# Fitting a minibinder to a bacterial flavodoxin domain

The target was a flavodoxin domain-containing protein from a Christensenellaceae bacterium, possibly just one domain of the full protein.

Target sequence: MKKIVIYKSKYGATKRYADCIAGKLGCDAFSMDAIKPEKLNLYDIIIIGSNIRMFKIGFSDFVHANADILRDKKIVFFAVGAMPPETLEEQEKLRAEALENFLTDAPMYYLKGDWNKEKMSFFDRLIANMAEKALSKKFPEKVSEFKGSGFSESAIAPIIESVEEIEKG

The starting design was a helical minibinder of 82 residues: SEADELFDVAEEQFEEFDPESEDQLEDIEYIAEMPEDELLDILREIYELAGGDDEEELEELEERIRDRAARILARARRLRRR

Folding the sequences together gives this model.
């Protein structure tokens, strides 16, 4: 089966995960901005990744705009954020917003990204500062957790296993 | 109040605005001009995390942030015309 990784990255962690996944799978990785969607017709398995903002996964517009192409593909999703959703309720809410109904069985993995305010846009840093303030009063341990650790190469193992399972049929 | 504390954080950020940065100016435009419902939805999540439960306070927080961004935008546009 022909495989491709495509990603949308603002701050680098998503690209790093995409490159690691592509390296393990022996395939190419492309930024969503650098690939024509019609090129996806050449592939059987598409691994799609982006970063999470608090309320939205970055690939949602791409998925909705290209549903016709994606309908016939085997898809594995990953979403990268400094505070990835921990509960099934949070994950289902993000998944439902990001995906079309025909993708309800496609696996989605949530990966930790970096918390680096210096690389954030002005708007994202504004949101991050207010969120940090809100959390520090009620959940100071959560603030410590997401600031302490980010990118983890070992976190991609379930994604690799998922693709290998798809290849076995 | 929780809204006042959140606005104080936002104000510190606005004071760091670099008028020579095109990227920051684009974000200021985005804040000032996005639909009210959209900014409210973003701020509601944060306000509720802070323990806020007063819809009028949330609406005032959104208005204050939007107004601050709008004033920065108006000033930046005047300076660029000169």
């Amino acid at each position: 089966m022909k495989k491709i990784v495509i990603y949308k990255s603002k701050y680098g962690a998503t690209k790093r995960y995409a490159d690691c996944i592509a390296g393990k799978l022996g395939c190419d990785a492309f930024s969503m901005d650098a690939i024509k969607p019609e090129k996806l017709n050449l592939y059987d398995i598409i691994i799609i990744g982006s970063n999470i903002r608090m309320f939205k996964i970055g690939f949602s517009d791409f998925v909705h705009a290209n549903a016709d192409i994606l309908r016939d593909k085997k898809i594995v999703f990953f979403a990268v954020g400094a505070m990835p959703p921990e509960t099934l309720e949070e994950q289902e809410k993000l998944r439902a917003e990001a995906l079309e109904n025909f993708l309800t069985d496609a696996p989605m993995y949530y990966l930790k990204g970096d918390w680096n305010k210096e690389k954030m846009s002005f708007f994202d840093r504004l949101i991050a500062n207010m969120a940090e303030k809100a959390l520090s009063k009620k959940f100071p341990e959560k603030v410590s957790e997401f600031k302490g650790s980010g990118f983890s190469e070992s976190a991609i193992a379930p994604i690799i296993e998922s693709v290998e399972e798809i290849e076995k049929g | 109040s929780e809204a006042d504390e959140l606005f104080d954080v936002a104000e510190e950020q606005f004071e760091e605005f670099d008028p020579e940065s095109e990227d920051q100016l684009e974000d200021i435009e985005y804040i000032a001009e996005m639909p009210e419902d959209e900014l409210l939805d973003i701020l509601r999540e944060i306000y509720e995390l802070a323990g806020g439960d007063d819809e009028e306070e949330l609406e005032e927080l959104e208005e204050r942030i939007r107004d601050r961004a709008a004033r920065i935008l108006a000033r930046a546009r005047r300076l660029r015309r000169r």

The site centred on a helical stretch of the target from F122 to K138, mixing hydrophobic side chains (F122, F123, L126, I127, M130, A134, L135) with polar and positively charged ones. Loop residues R53, M54, F55 and S121 lay alongside. All structures and binding changes here came from a computational model that judged predicted interfaces, and none was measured.

Each variant was built on the running best, initially the starting design, and compared with it. Substitutions always refer to the binder.

## I42F, E45W, L49Q and A50F

These substitutions left predicted binding about the same, and none was kept. On helix 3, F42 added contact with target M54 and F55, while F50 reached target K133 and K137. However, W45 traded target F55 and a salt bridge to K93 for M83, and Q49 lost target A134. Gains and losses may have cancelled.

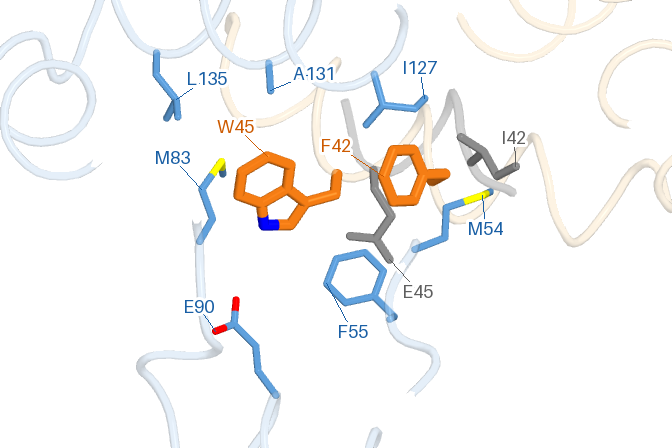
I42F and E45W near target M54, F55, M83 and I127, with old side chains gray, new ones orange and target residues blue. Dashes in these pictures mark polar contacts in a single prediction; the discussion ignores those that don't recur across predictions.

## A10L and L49M

This pair was expected to help and became the running best. On helix 1, L10 packed against target L126, which alanine had only grazed. On helix 3, M49 kept target L135 and exchanged A134 for F55. Flexible methionine plausibly suited the space between target helix and loop, though neither substitution was tested alone.

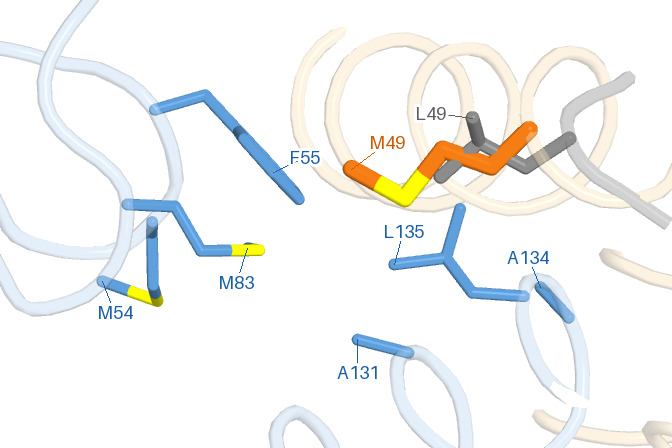
L49M with target F55, A134 and L135.

## I42M and E45M

By the model, this variant was less likely to bind, and it was dropped. M42 exchanged target M54 for F123 and I127, while M45 picked up M54 but lost the salt bridge to target K93. Binder M49 also lost target F55, so the extra methionines may have disturbed existing packing.

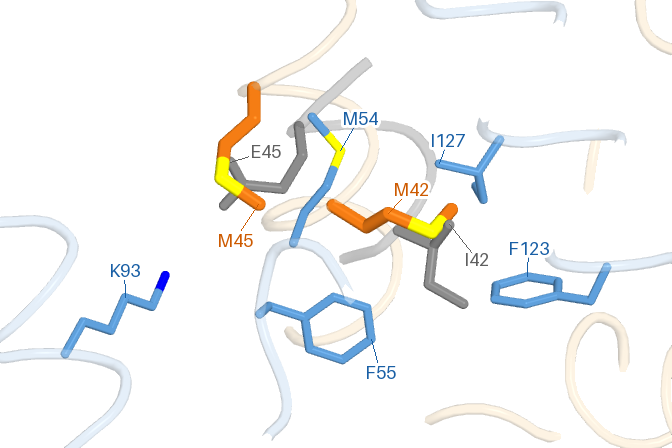
I42M and E45M among target M54, F55, K93, F123 and I127.

## L43Q and E45D

These helix 3 substitutions were expected to hurt and were discarded. D45 preserved the salt bridge to target K93, but binder I46 and M49 both lost target F55. Although L43 had only brushed target M130, placing a polar amide beside that hydrophobic surface may have been costly.

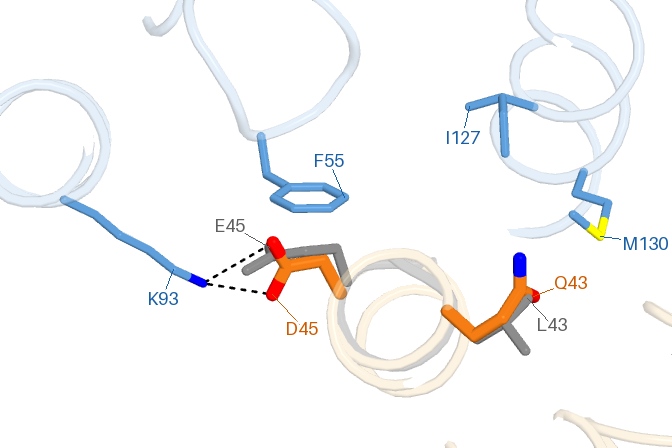
E45D and L43Q with target F55, K93, I127 and M130.

## L6M, F17W, E45L and I65P

The model made this variant far less likely to bind, and it was rejected. Previously, L6 had contacted target M130, F17 target F122, and E45 target F55 and K93. The variant could not be placed reliably, so its contacts offered no explanation. Proline, which lacks a backbone amide hydrogen, may have disrupted helix 4.

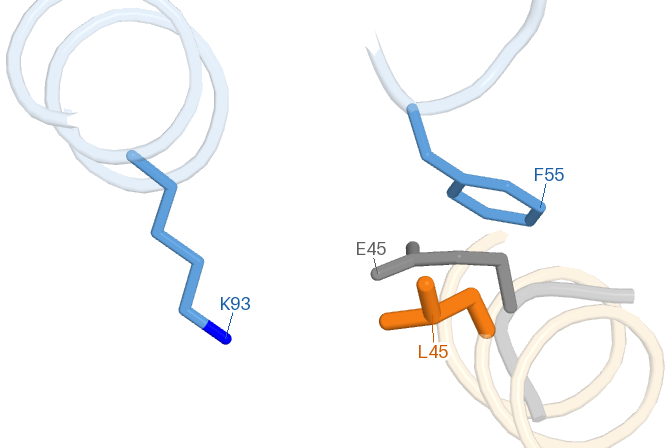
The E45L position beside target F55 and K93.

## E5I, Q13I, F14Y and E45L

This set was expected to hurt greatly and was abandoned. Again, no trustworthy bound arrangement emerged. Hydrophobic replacements could not reproduce the salt bridges from E5 and E45 to target K137 and K93, or the hydrogen bonds from Q13 to target N129 and the nearby backbone. Which change mattered most was unresolved.

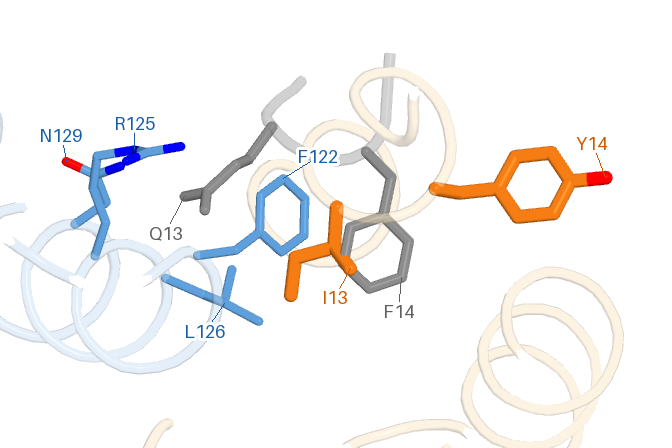
Q13I and F14Y, laid onto the earlier design's pose, near target F122, R125, L126 and N129.

## Q24H, Y30E, E45H and I65F

This variant was more likely to bind, by the model, and all its substitutions were carried forward. On helix 2, E30 gave up target M54 but formed a salt bridge with target R53 while still lying against F123. Glutamate suits such an edge, offering both a short hydrocarbon stem and a charged tip.

H24 kept target F122, and F65 reached from helix 4 to target L126 and M130. H45 retained target F55 without the K93 salt bridge, which therefore appeared dispensable.

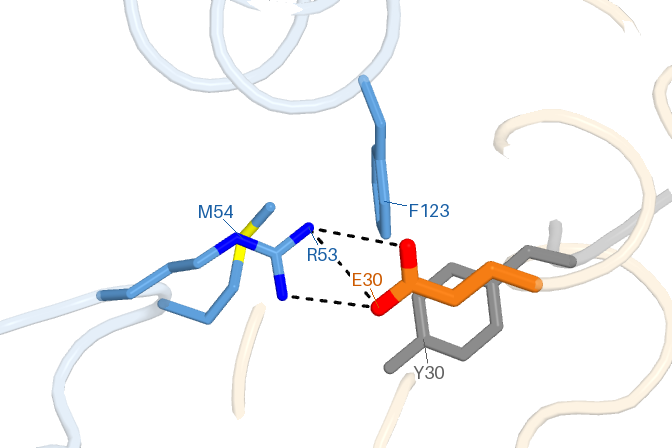
Y30E beside target R53, M54 and F123.

## L6I and V9I

The predicted effect was negligible, so the running best stayed. On helix 1, I9 touched the same target residues as valine: N129, M130 and K133. I6 held target M130 but lost K133 and A134, suggesting some tolerance for reshaping these hydrophobic side chains.

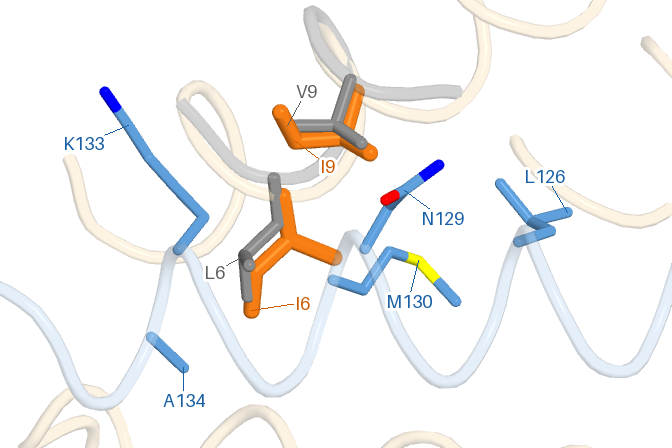
V9I and L6I against target N129, M130, K133 and A134.

## E16Q, F17Y, I31Q and I42K

Together these were expected to hurt badly, and they went no further. Q16 remained peripheral, and Y17 still met target F122. Q31 put an amide against target F123, while K42 lost target M54 and brought a charge beside F55. Covering aromatic rings with polar groups probably cost water contacts without providing replacement partners.

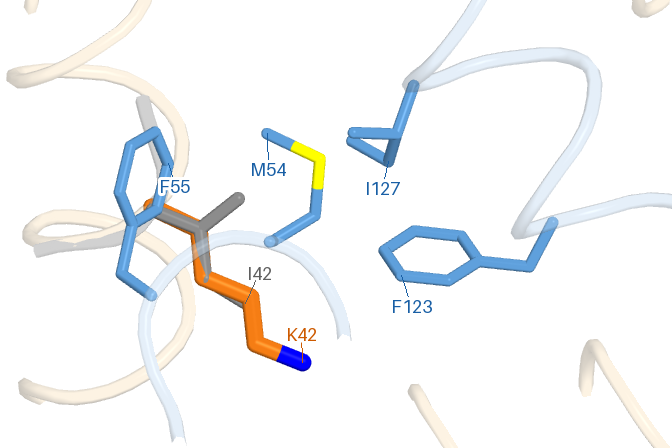
I42K near target M54, F55, F123 and I127.

## E5K, L10A, E38S and A50M

This variant was about as likely to bind as the running best, by the model, and was not adopted. K5 replaced the salt bridge to target K137 with like-charge proximity, although binder E2 took over the pairing. A10 met target L126 and M130, M50 added target K133 and K137, and S38 had no stable contact. These shifts may have offset one another.

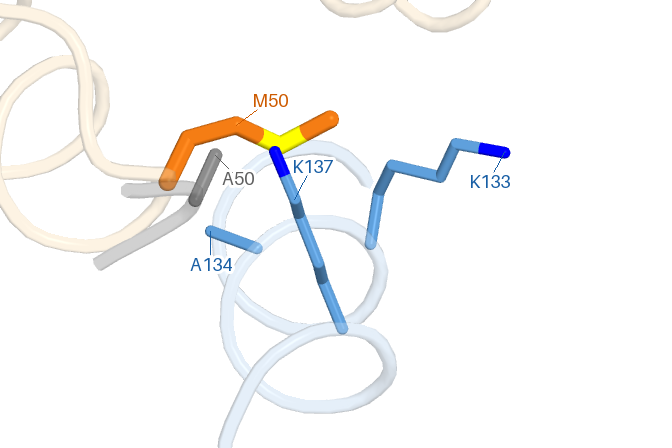
A50M facing target K133, A134 and K137.

## L10A and F65V

The pair was expected to help and gave a new running best. V65 gave up phenylalanine's contacts with target L126 and M130, while A10 packed against both, where leucine had only skimmed L126. Binder I42 gained target I127, and L43 gained target M130. Smaller side chains may have let the helices settle more comfortably. L10A had also appeared in the preceding neutral variant, so it could not take the credit alone.

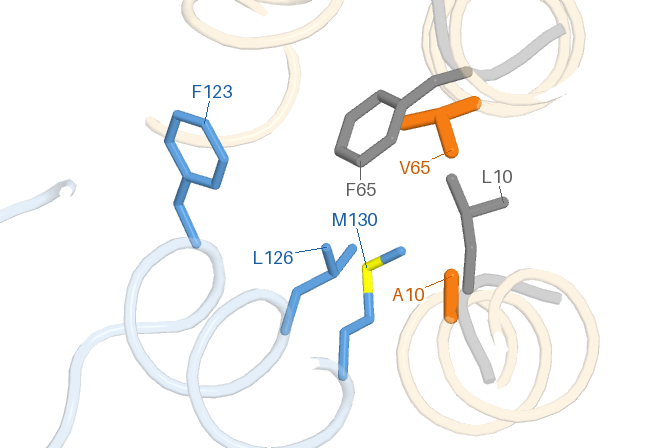
F65V and L10A near target F123, L126 and M130.

## E5R, A10L, Q13K and L43V

Binding became much less likely, by the model, and the set was rejected. R5 put positive charge near target K133 and K137. K13 lost the hydrogen bond to target N129 and contact with F122 and R125, while the shorter V43 lost target M130. L10 kept alanine's partners, making the other changes likelier causes.

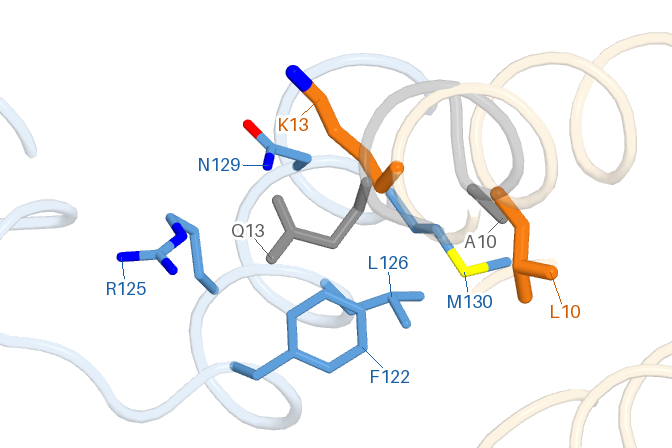
Q13K and A10L with target F122, R125, L126, N129 and M130.

## L6F and I46V

These substitutions were expected to hurt and were not retained. F6 kept leucine's partners, but neighbouring binder V9 lost target M130. On helix 3, V46, one carbon smaller than isoleucine, lost target I127. Both changes may have loosened the hydrophobic fit.

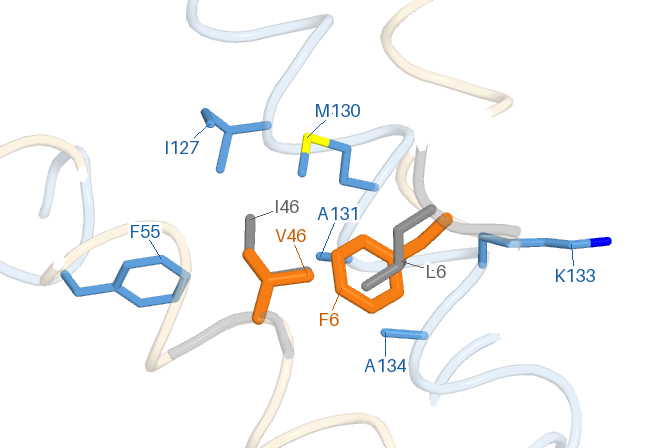
I46V and L6F with target F55, I127, M130, K133 and A134.

## A10D and L43W

The model judged this variant far less likely to bind, and it was discarded. D10 lost target M130 and placed a carboxylate against target L126, which cannot compensate a buried charge. W43 still touched M130, but its bulk may have crowded the interface.

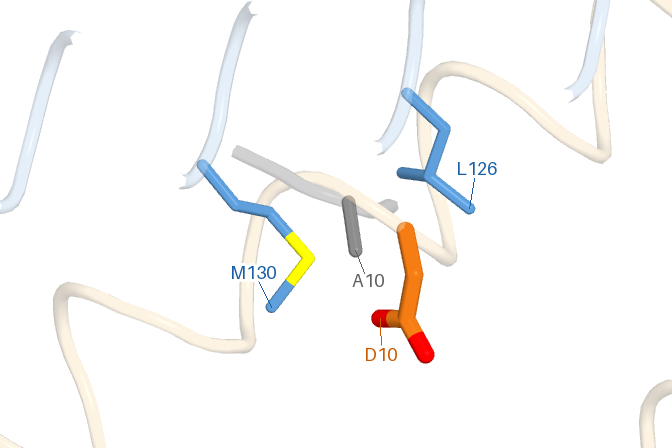
A10D beside target L126 and M130.

## Q13M, F17W, L43V and I46L

This combination was expected to hurt considerably and was dropped. M13 kept glutamine's neighbours but lost the hydrogen bond to target N129. W17 and V43 kept their partners, whereas L46 shifted from target F55 and I127 toward M54, A131 and A134. Binder D27 also lost hydrogen bonds to target S121 and the F123 backbone, suggesting that shape changes had spread across the interface.

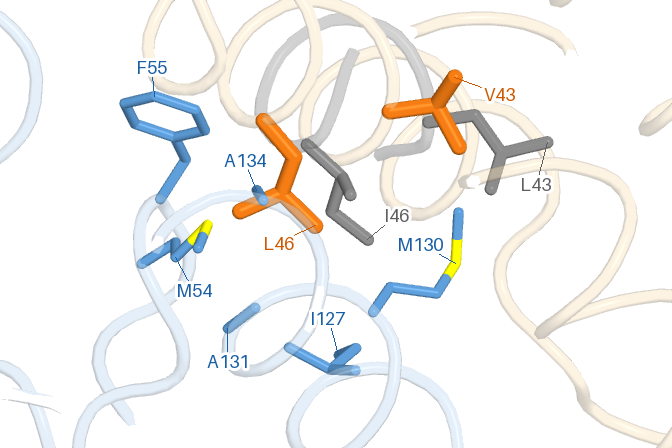
I46L and L43V among target M54, F55, I127, M130 and A134.

## L6M and E30Y

By the model, this pair made binding much less likely, and neither was kept. M6 lost target K133 and A134, and Y30 stayed against target F123 but surrendered the R53 salt bridge. Because L6I had lost the same contacts in a neutral variant, the salt bridge was the stronger suspect, though methionine may have contributed.

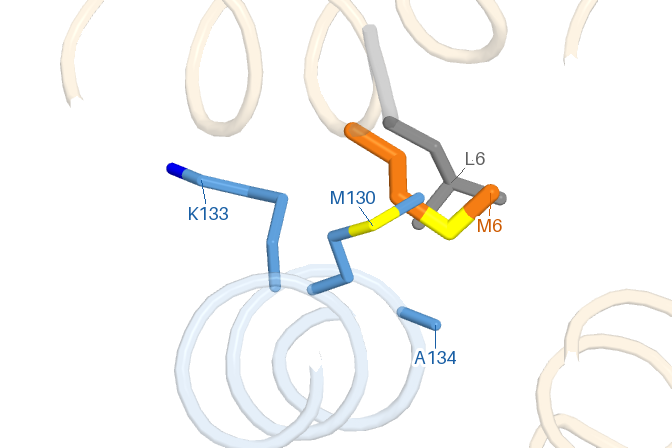
L6M near target M130, K133 and A134.

## Q13A and G51E

These substitutions were expected to hurt severely, leaving the running best in place. A13 retained only target L126, losing F122, R125 and the N129 hydrogen bond. Position 51, in a loop, stayed at the fringe of target K138. Losing glutamine was the more evident explanation, although replacing glycine could also have strained the loop.

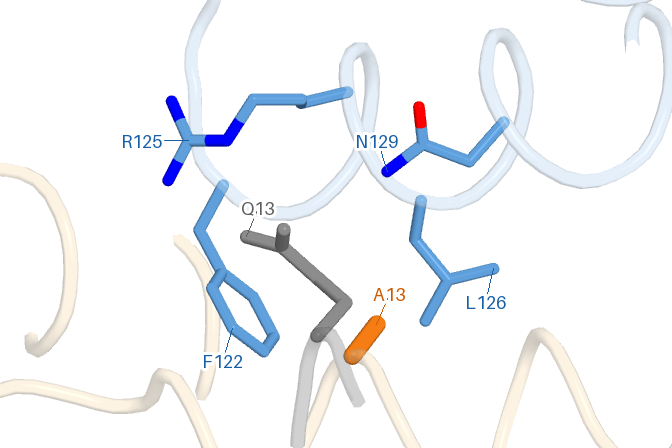
Q13A with target F122, R125, L126 and N129.

## V9N, F14W, F17I and A50E

This variant was far less likely to bind, by the model, and was set aside. N9 lost target N129 and M130, while E50 brought a charge against target A134. W14 and I17 both still touched target F122, but binder H24 no longer did. Added polarity and altered packing around that ring could each have contributed.

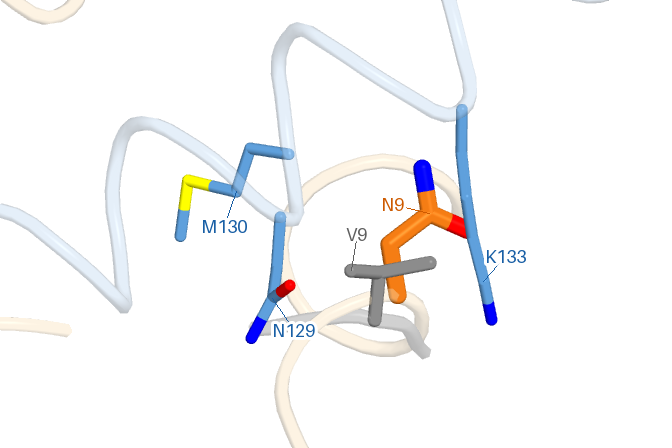
V9N beside target N129, M130 and K133.

## The final design and what the target favors

The best design overall came from the L10A and F65V variant: SEADELFDVAEEQFEEFDPESEDHLEDIEEIAEMPEDELLDILRHIYEMAGGDDEEELEELEERVRDRAARILARARRLRRR

It differed from the start by Q24H, Y30E, E45H, L49M and I65V. It was much more likely to bind than the starting design, by the model, and its interface was predicted with confidence.

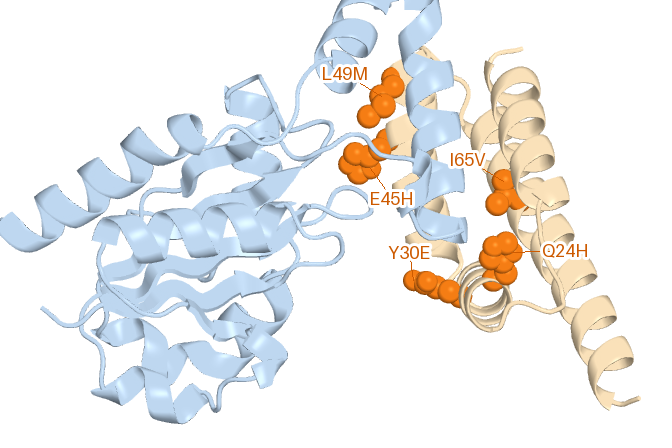
The final complex, with the target pale blue, the binder pale orange and side chains that differ from the start as orange spheres.

The predictions favored a closely fitted hydrophobic centre. Binder L6, V9, A10 and L43 covered target M130, while F14 and F17 met target F122, and I31 and M34 met target F123. Binder I42, I46 and M49 linked target F55 to the helical face at I127 and L135. Modest size suited positions 10 and 65 when they were changed together.

Around that centre, the predictions favored specific polar partners: glutamine at binder position 13 for target N129, aspartate at 27 for target S121 and the adjoining backbone, and glutamate at 30 for target R53. Salt bridges from binder positions 5 and 45 seemed less important.

Since substitutions always came in groups, these preferences remained inferences. Even so, every variant replacing Q13, F17 or L43 was predicted to bind less well. The predictions argued against disturbing those residues, putting proline in helix 4, or placing unpartnered polar or charged groups at binder positions 9, 10, 31 and 42.